This minibinder of 74 residues is designed against the keratin-associated protein 10-6-like isoform X1 of Hyposmocoma kahamanoa; the target sequence used may be a single domain of that protein.

Target sequence: MQMNIDINTLWVFYIYVLTSLAQEDAHCTSMCSGADCKSQCKGRMASASSTGFHSQALATGDLSTVECQGPFCNAECTGELNVCMSKCVGRICTSQCKASACVSSSEGQSASSHCFGPKCHSNCTGEGCVATCVGANCIAECFRNACKAICTGHICHSECKGRRCLKENNPDN
Starting binder, which is the first template: DLEEAKEIARRAVRVNINLSILYVAEHTDDILKWRRLYWAMLRVYNESMELVEKGDFEGAARKLRDLREYIKSQ

This is the structural model for those sequences.
Amino acid sequence: MQMNIDINTLWVFYIYVLTSLAQEDAHCTSMCSGADCKSQCKGRMASASSTGFHSQALATGDLSTVECQGPFCNAECTGELNVCMSKCVGRICTSQCKASACVSSSEGQSASSHCFGPKCHSNCTGEGCVATCVGANCIAECFRNACKAICTGHICHSECKGRRCLKENNPDN
Amino acid sequence: DLEEAKEIARRAVRVNINLSILYVAEHTDDILKWRRLYWAMLRVYNESMELVEKGDFEGAARKLRDLREYIKSQ
Repeated sequence: MQMNIDINTLWVFYIYVLTSLAQEDAHCTSMCSGADCKSQCKGRMASASSTGFHSQALATGDLSTVECQGPFCNAECTGELNVCMSKCVGRICTSQCKASACVSSSEGQSASSHCFGPKCHSNCTGEGCVATCVGANCIAECFRNACKAICTGHICHSECKGRRCLKENNPDN
Repeated sequence: DLEEAKEIARRAVRVNINLSILYVAEHTDDILKWRRLYWAMLRVYNESMELVEKGDFEGAARKLRDLREYIKSQ
């Protein structure tokens, strides 16, 4: 019998490692639905999600993810050393991430995205949305009319796409 | 148990994308290259999640694998 090792085998092995990590004690998953509901998880690879008016999703830990959906919802992740992802969908929703290379995304009219950390990326899509980033080499981007993208930090980048959009670079930090 | 399988796949997508972001951030000093690779990773995240919700787990895995090859080629 002959065994061939290829990229598909490496991919299956990678999934197996992740499954083994999920069986350890550094993993948490939480979700909630309903107005004002709050979902919260702590730990490496933590995942929190919420759906509803004014709902909240919070995750703390490296490689964590957080999502919320609904008007005025809030999603926030914090990584201890590296990377977390935060996303919100809804009118006037807010997304925030704090970690090196973290990602904060928002979709909705007047939605907001904020990221804090070196190489972090903040983006928003929606009329009047605001994306901000603070950190060296951070990126802030926005899409749709009247959006605003503001970056603060050494060699930071801002970009906007839409009528009457505004971009602002504050590189003195 | 389709819903359980989807949850496992969602977790795999999230972790794969987060690890890709960490790798690219550590190996890219050019902000425009970082921006380009970031958008590629976000696109694959969204497409992979869409495929997971349809139950197409092999499709999602293929997109993640193609992303890895793309990042390596850059």

Both the structures and the effects described here are computed by a prediction model, not measured, and real binding may differ. "The template" always means the best design so far.

Problem: Is it true, as my colleague thinks, that the Leu42Arg variant of the binder binds the target more poorly than the template?

Solution: No, Leu42Arg is predicted to bind more strongly. Residue 42 lies in the binder's second helix, where Leu42 makes only slight contact with the target's Asn123. Arg42 forms a hydrogen bond to that same Asn123. A likely reason is polarity: a charged, polar side chain suits a polar asparagine better than a greasy one does. The binder also shifts its position somewhat. Arg42 is carried into the template.

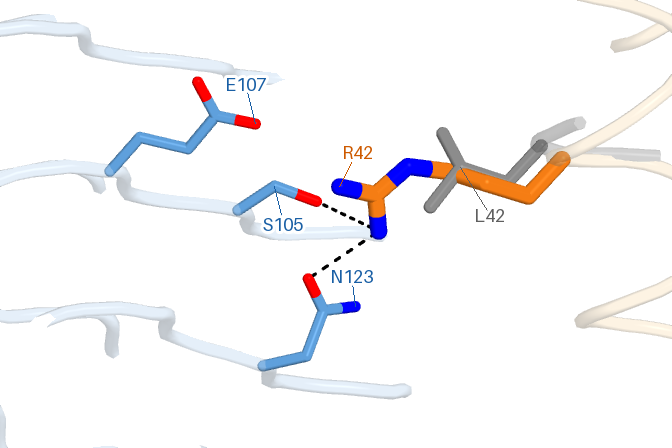
Close-up of Leu42Arg, with the old side chain in gray, the new one in orange and the target's Ser105, Glu107 and Asn123 in blue. Dashes in these pictures mark polar contacts in a single prediction; the text goes by what most predictions agree on, which may be fewer bonds.

Problem: Would you be so kind as to tell me whether the Trp39His variant of this binder binds the target more tightly or more loosely than the template does?

Solution: More loosely, according to the prediction for Trp39His. In the second helix, Trp39 lies against the target's His121, Asn123, Glu141 and Phe143, and hydrogen-bonds to Glu141. His39 keeps the hydrogen bond and the packing on Glu141 but loses the other three contacts. The smaller ring probably covers too little of the target. Trp39 stays.

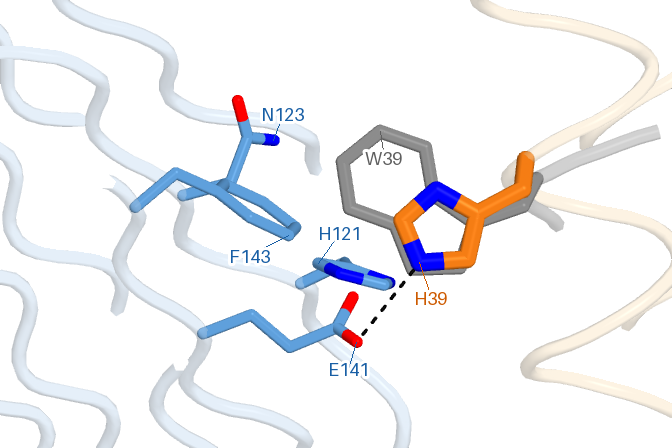
Close-up of Trp39His with the target's His121, Asn123, Glu141 and Phe143.

Problem: Pick the right word for the predicted binding of the Glu7Leu variant: stronger or weaker?

Solution: Neither; Glu7Leu is expected to bind about equally well. Glu7, in the first helix, only grazes the target's Thr29, and Leu7 has no steady contact with the target at all. Elsewhere, the binder's Arg68 gains packing on the target's Trp11. The likely explanation is that so slight a contact leaves little to lose. The template is unchanged.

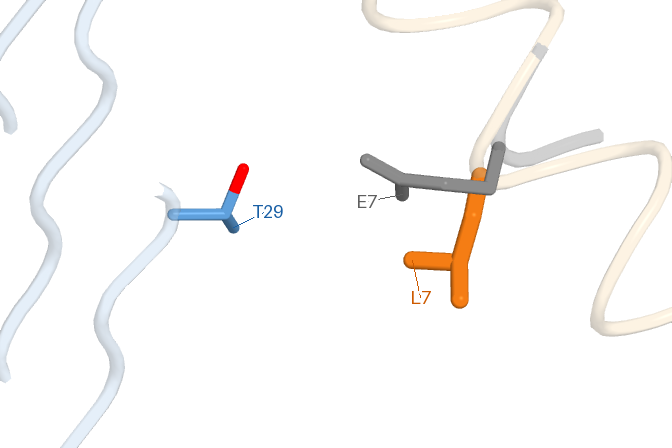
Close-up of Glu7Leu with the target's Thr29.

Problem: Is it correct to say that the Val15Ile + Trp39Arg variant outperforms the template in binding the target?

Solution: Incorrect; Val15Ile + Trp39Arg is predicted to underperform. In the template, Val15 of the first helix packs against the target's Met45, while Trp39 covers His121, Asn123, Glu141 and Phe143 and hydrogen-bonds to Glu141. The variant's placement on the target is too uncertain for its new contacts to be read. Losing the broad aromatic surface of Trp39 may contribute, but this step cannot divide the blame between the two mutations. Neither is kept.

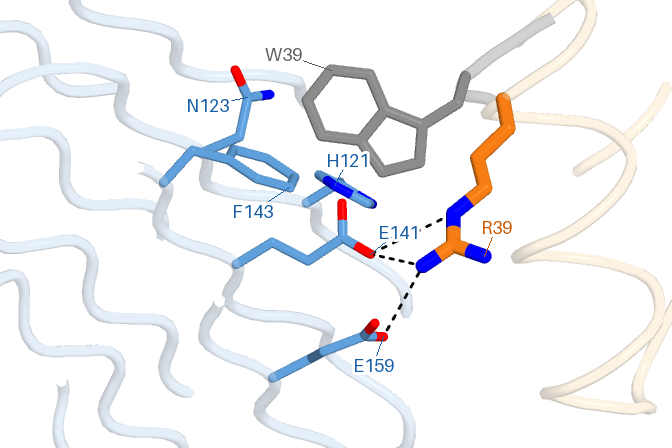
Close-up of Trp39Arg, from the variant that also carries Val15Ile, with the target's His121, Asn123, Glu141, Phe143 and Glu159.

Problem: Is binding to the target enhanced by the Arg14Tyr variant?

Solution: No, Arg14Tyr is predicted to diminish it, and by a large margin. Arg14 sits in the first helix and packs against the target's Thr65. With Tyr14, the model finds no dependable position for the binder, so there are no new contacts to compare. The loss of one packing contact does not by itself account for so large a drop, and the cause remains open. Arg14 stays in the template.

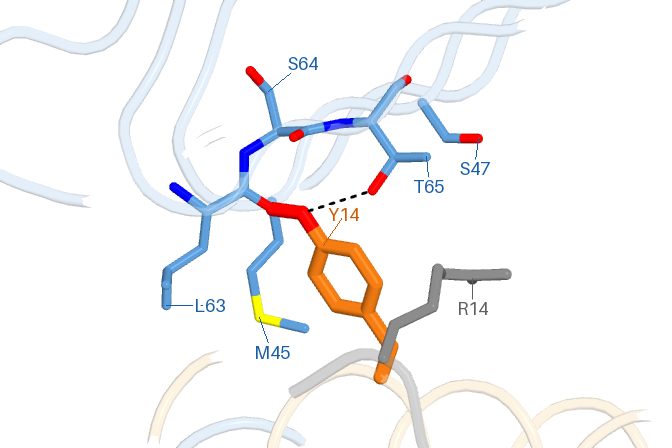
Close-up of Arg14Tyr with the target's Met45, Ser47, Leu63, Ser64 and Thr65.

Problem: So if I introduce Glu58Ser, does binding go down?

Solution: No, with Glu58Ser it is predicted to hold steady. Glu58, in the third helix, packs against the target's Ile5; the shorter Ser58 reaches nothing steadily. A charged side chain beside a greasy isoleucine is a poor match, which may be why giving up the contact costs so little. The template keeps Glu58.

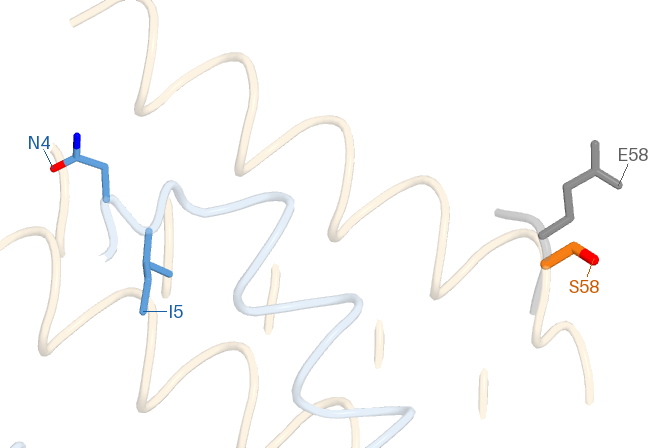
Close-up of Glu58Ser with the target's Asn4 and Ile5.

Problem: Is it true, as my colleague thinks, that the Arg14Asn + Ile17Phe variant binds the target more poorly than the template?

Solution: No, binding with Arg14Asn + Ile17Phe is predicted to be comparable. Both residues are in the first helix. Asn14 still packs on the target's Thr65, as Arg14 does. Ile17 merely brushes the target's Met85, whereas Phe17 packs on Met85 and Val103. The binder's Arg11 also gains a hydrogen bond to the backbone of Met45, but Asn18 loses its packing on Met85 and Arg42 its hydrogen bond to Asn123. These gains and losses may offset one another. The pair is not carried forward.

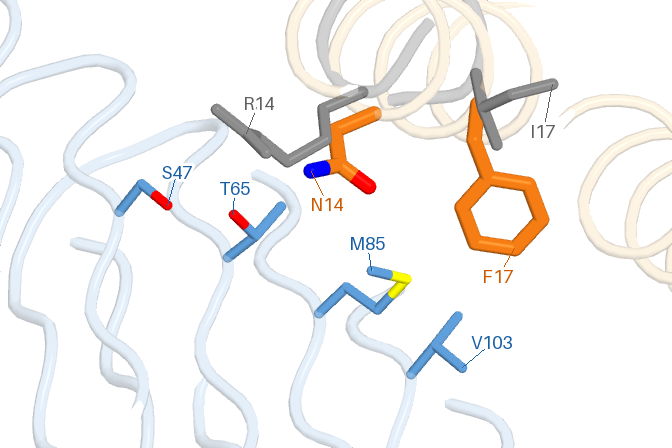
Close-up of Arg14Asn + Ile17Phe with the target's Ser47, Thr65, Met85 and Val103.

Problem: Would you kindly tell me whether the Arg65Tyr variant binds the target more tightly or more loosely than the template does?

Solution: Neither; Arg65Tyr is predicted to bind about as well. Arg65, in the third helix, lightly touches the target's Asn8 and Thr9, while Tyr65 packs on Trp11. One aromatic ring against another is normally a reasonable match, yet no overall benefit is predicted, and the contacts do not show why. The template stays as it is.

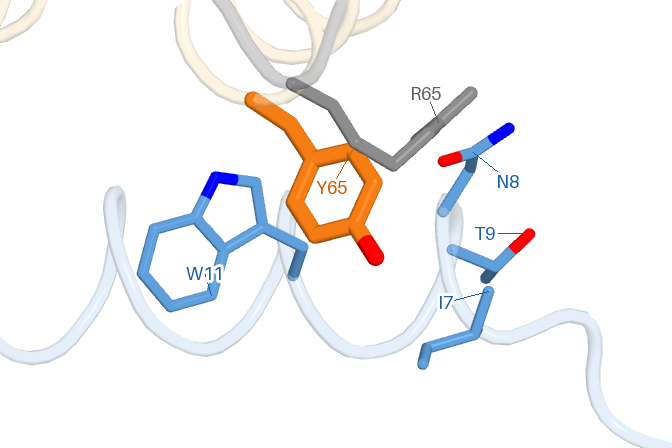
Close-up of Arg65Tyr with the target's Ile7, Asn8, Thr9 and Trp11.

Problem: Pick the right word for the predicted binding of the Trp39Arg variant, this time without a second mutation: stronger or weaker?

Solution: Weaker, and by a wide margin in the prediction for Trp39Arg. The template's Trp39 again offers packing on the target's His121, Asn123, Glu141 and Phe143 plus a hydrogen bond to Glu141. The variant settles into no reliable position, so Arg39's own contacts are unknown. Arginine lacks tryptophan's large aromatic surface, a probable reason for the loss. This step shows that Trp39Arg alone is enough to weaken predicted binding. Trp39 remains.

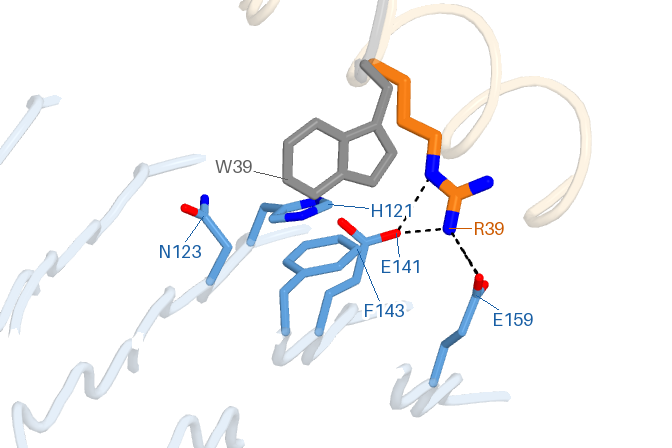
Close-up of Trp39Arg as a single mutation with the target's His121, Asn123, Glu141, Phe143 and Glu159.

Problem: Is it correct to say that the Asn16Ser + Arg35Leu + Tyr45Asn + Glu58Leu variant outperforms the template?

Solution: Incorrect; this fourfold variant is predicted to bind far more weakly. In the template, Arg35 packs on the target's Ile139 and Glu141 and forms a salt bridge with Glu141. Tyr45 hydrogen-bonds to Glu67 and packs on Met85, Glu58 packs on Ile5, and Asn16 has no steady contact. The variant's position is not predicted with confidence. Uncharged Leu35 cannot form a salt bridge, which may be part of the trouble, but the four effects cannot be separated. None of the mutations is kept.

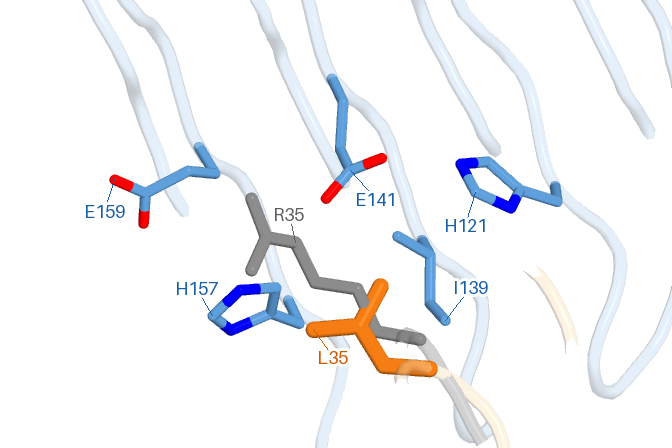
Close-up of Arg35Leu, from the fourfold variant, with the target's His121, Ile139, Glu141, His157 and Glu159.

Problem: Is binding to the target enhanced by the Arg14Asn + Trp34Arg variant?

Solution: Yes, Arg14Asn + Trp34Arg is predicted to enhance it. Asn14 keeps the packing on the target's Thr65. In the second helix, Trp34 hydrogen-bonds to the backbone of Lys119 and packs on Lys119 and Ile139. Arg34 keeps the Lys119 contacts, gives up Ile139 and adds a hydrogen bond to the backbone of Asn137. That extra polar contact may help, though the two mutations are not tested apart here. Both enter the template.

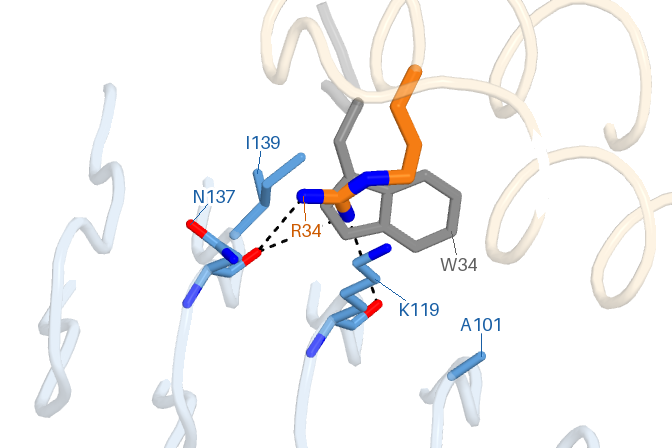
Close-up of Trp34Arg, from the variant that also carries Arg14Asn, with the target's Ala101, Lys119, Asn137 and Ile139.

Problem: So if I introduce Leu19Asp, does binding go down?

Solution: Yes, with Leu19Asp it is predicted to drop sharply. Leu19, in the first helix, packs on the target's Phe13 and Leu63, both greasy residues. No trustworthy position is found for the variant. A negative charge placed against such a greasy patch is a likely cause. Leu19 stays.

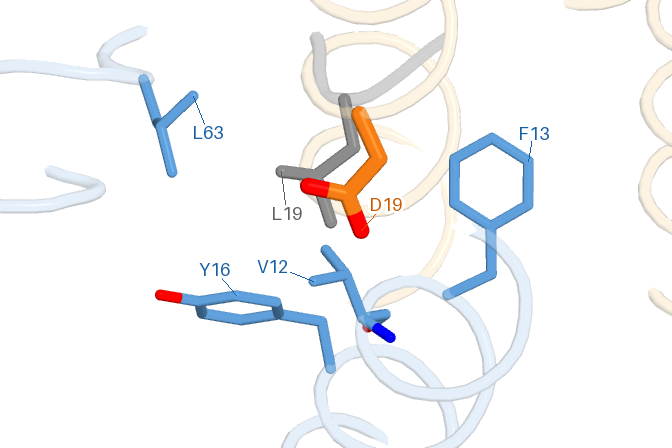
Close-up of Leu19Asp, with the variant laid onto the earlier design's pose, and the target's Val12, Phe13, Tyr16 and Leu63.

Problem: Is it true, as my colleague thinks, that the Arg34Ala variant binds the target more poorly than the template?

Solution: Yes, your colleague is right: Arg34Ala is predicted to bind far more poorly. Arg34 hydrogen-bonds to the backbone of the target's Lys119 and Asn137 and packs on Lys119. Ala34 retains only a faint contact with His121. The binder's Asn46 gains a hydrogen bond to Lys87, evidently not enough to compensate. Alanine is probably too short and too nonpolar to replace what arginine does here. Arg34 stays.

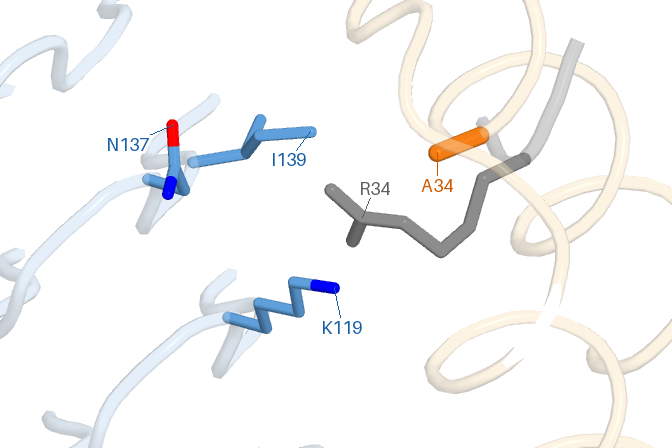
Close-up of Arg34Ala with the target's Lys119, Asn137 and Ile139.

Problem: Would you be so kind as to say whether the Ile17Phe variant, now on a template that already has Asn14 and Arg34, binds more tightly or more loosely?

Solution: More tightly, by the prediction for Ile17Phe. Ile17 and Phe17 both pack on the target's Met85, while the binder's Asn18 and Ile21 lose their packing on it. The larger aromatic ring may simply cover Met85 better, although the contacts alone do not make the gain obvious. Phe17 joins the template.

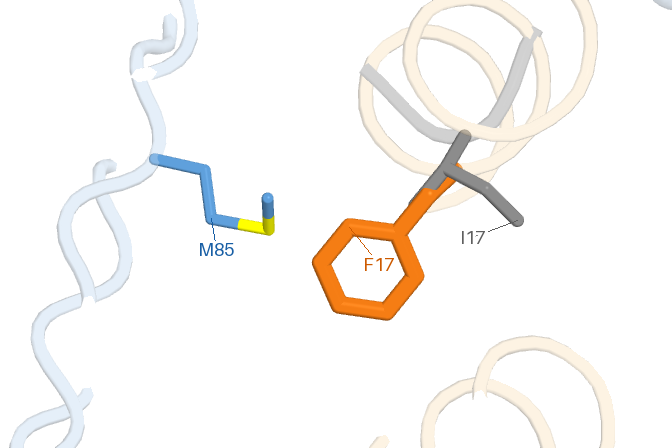
Close-up of Ile17Phe with the target's Met85.

Problem: Pick the right word for the predicted binding of the Ser20Lys + Arg34Gln variant: stronger or weaker?

Solution: Weaker, and much so, in the prediction for Ser20Lys + Arg34Gln. Residue 20, in the first helix, has no steady target contact as either serine or lysine. Arg34 packs on the target's Lys119 and hydrogen-bonds to the backbone of Asn137; Gln34 only skims Lys119, Asn137 and Ile139. New contacts from the binder's Thr28 and Asp29 to Lys119 do not rescue the design. Glutamine, shorter and uncharged, may be a poor stand-in for arginine, but Ser20Lys could also contribute. The template is unchanged.

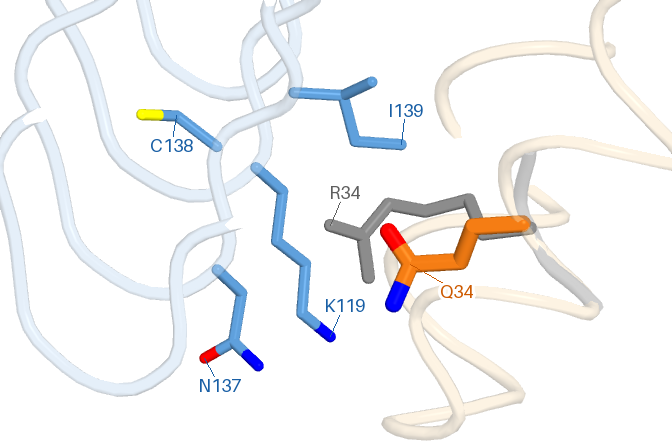
Close-up of Arg34Gln, from the variant that also carries Ser20Lys, with the target's Lys119, Asn137, Cys138 and Ile139.

Problem: Is it correct to say that the Ile8Tyr + Ser20Asp + Met41Ser + Ser48Ala variant outperforms the template?

Solution: Correct; the fourfold variant is predicted to outperform it. In the first helix, Ile8 lightly touches the target's Leu18, and Tyr8 just as lightly touches Phe13 and Tyr16. The other three positions have no steady target contact before or after. Elsewhere, Asn18 packs on Met85 again, Arg42 regains its hydrogen bond to Asn123 and no longer sits near the like-charged Lys87, and Tyr45 loses its packing on Met85. Easing that repulsion may help, but no single mutation can be credited. All four are carried forward.

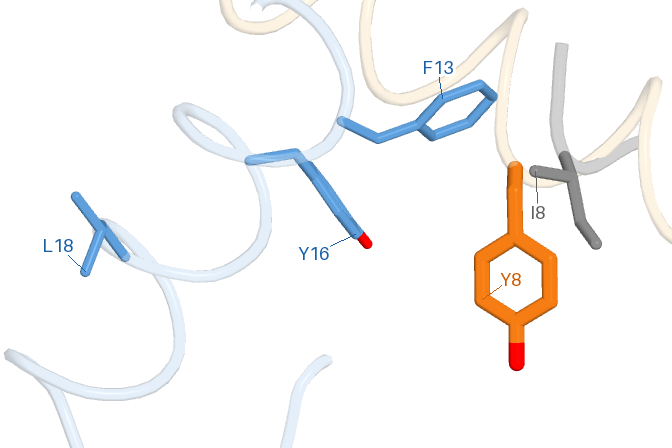
Close-up of Ile8Tyr, from the fourfold variant, with the target's Phe13, Tyr16 and Leu18.

This last variant is the best design overall, and its predicted binding is far stronger than that of the starting binder.

Final binder: DLEEAKEYARRAVNVNFNLDILYVAEHTDDILKRRRLYWASRRVYNEAMELVEKGDFEGAARKLRDLREYIKSQ

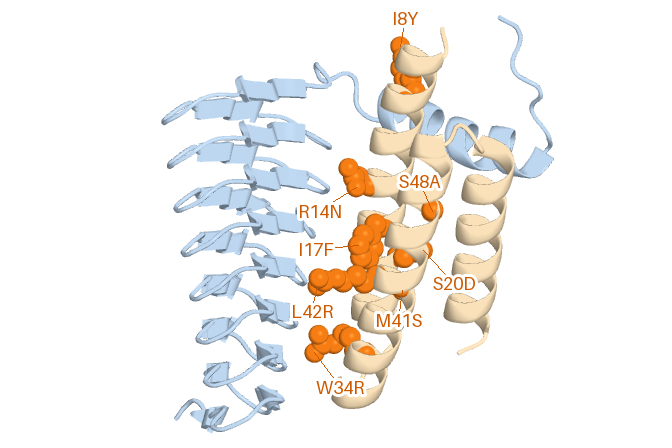
The whole final complex, with the target in pale blue, the binder in pale orange and the side chains that differ from the start shown as orange spheres.

Problem: What, then, does this target want from a binder?

Solution: The predictions favor a broad aromatic residue at binder position 39, facing the target's His121, Asn123, Glu141 and Phe143: histidine and arginine both fare worse than tryptophan. At 34 they favor arginine, which reaches the backbone of Lys119 and Asn137. Alanine is much worse there, and so is glutamine, though it was tested only alongside Ser20Lys.

The first helix needs greasy side chains where it meets greasy target residues. Leu19 suits Phe13 and Leu63, and a negative charge there is to be avoided. Phe17 suits Met85, although its benefit appears only in the later template. At 14, beside Thr65, asparagine is accepted but tyrosine is strongly disfavored.

Polar partners matter too. Arg42 suits Asn123, and keeping Arg35 opposite Glu141 looks prudent, although its loss was tested only among other mutations. Positions 7 and 65 tolerate the single changes tried, as does 58 with serine, so they seem less promising places to seek gains.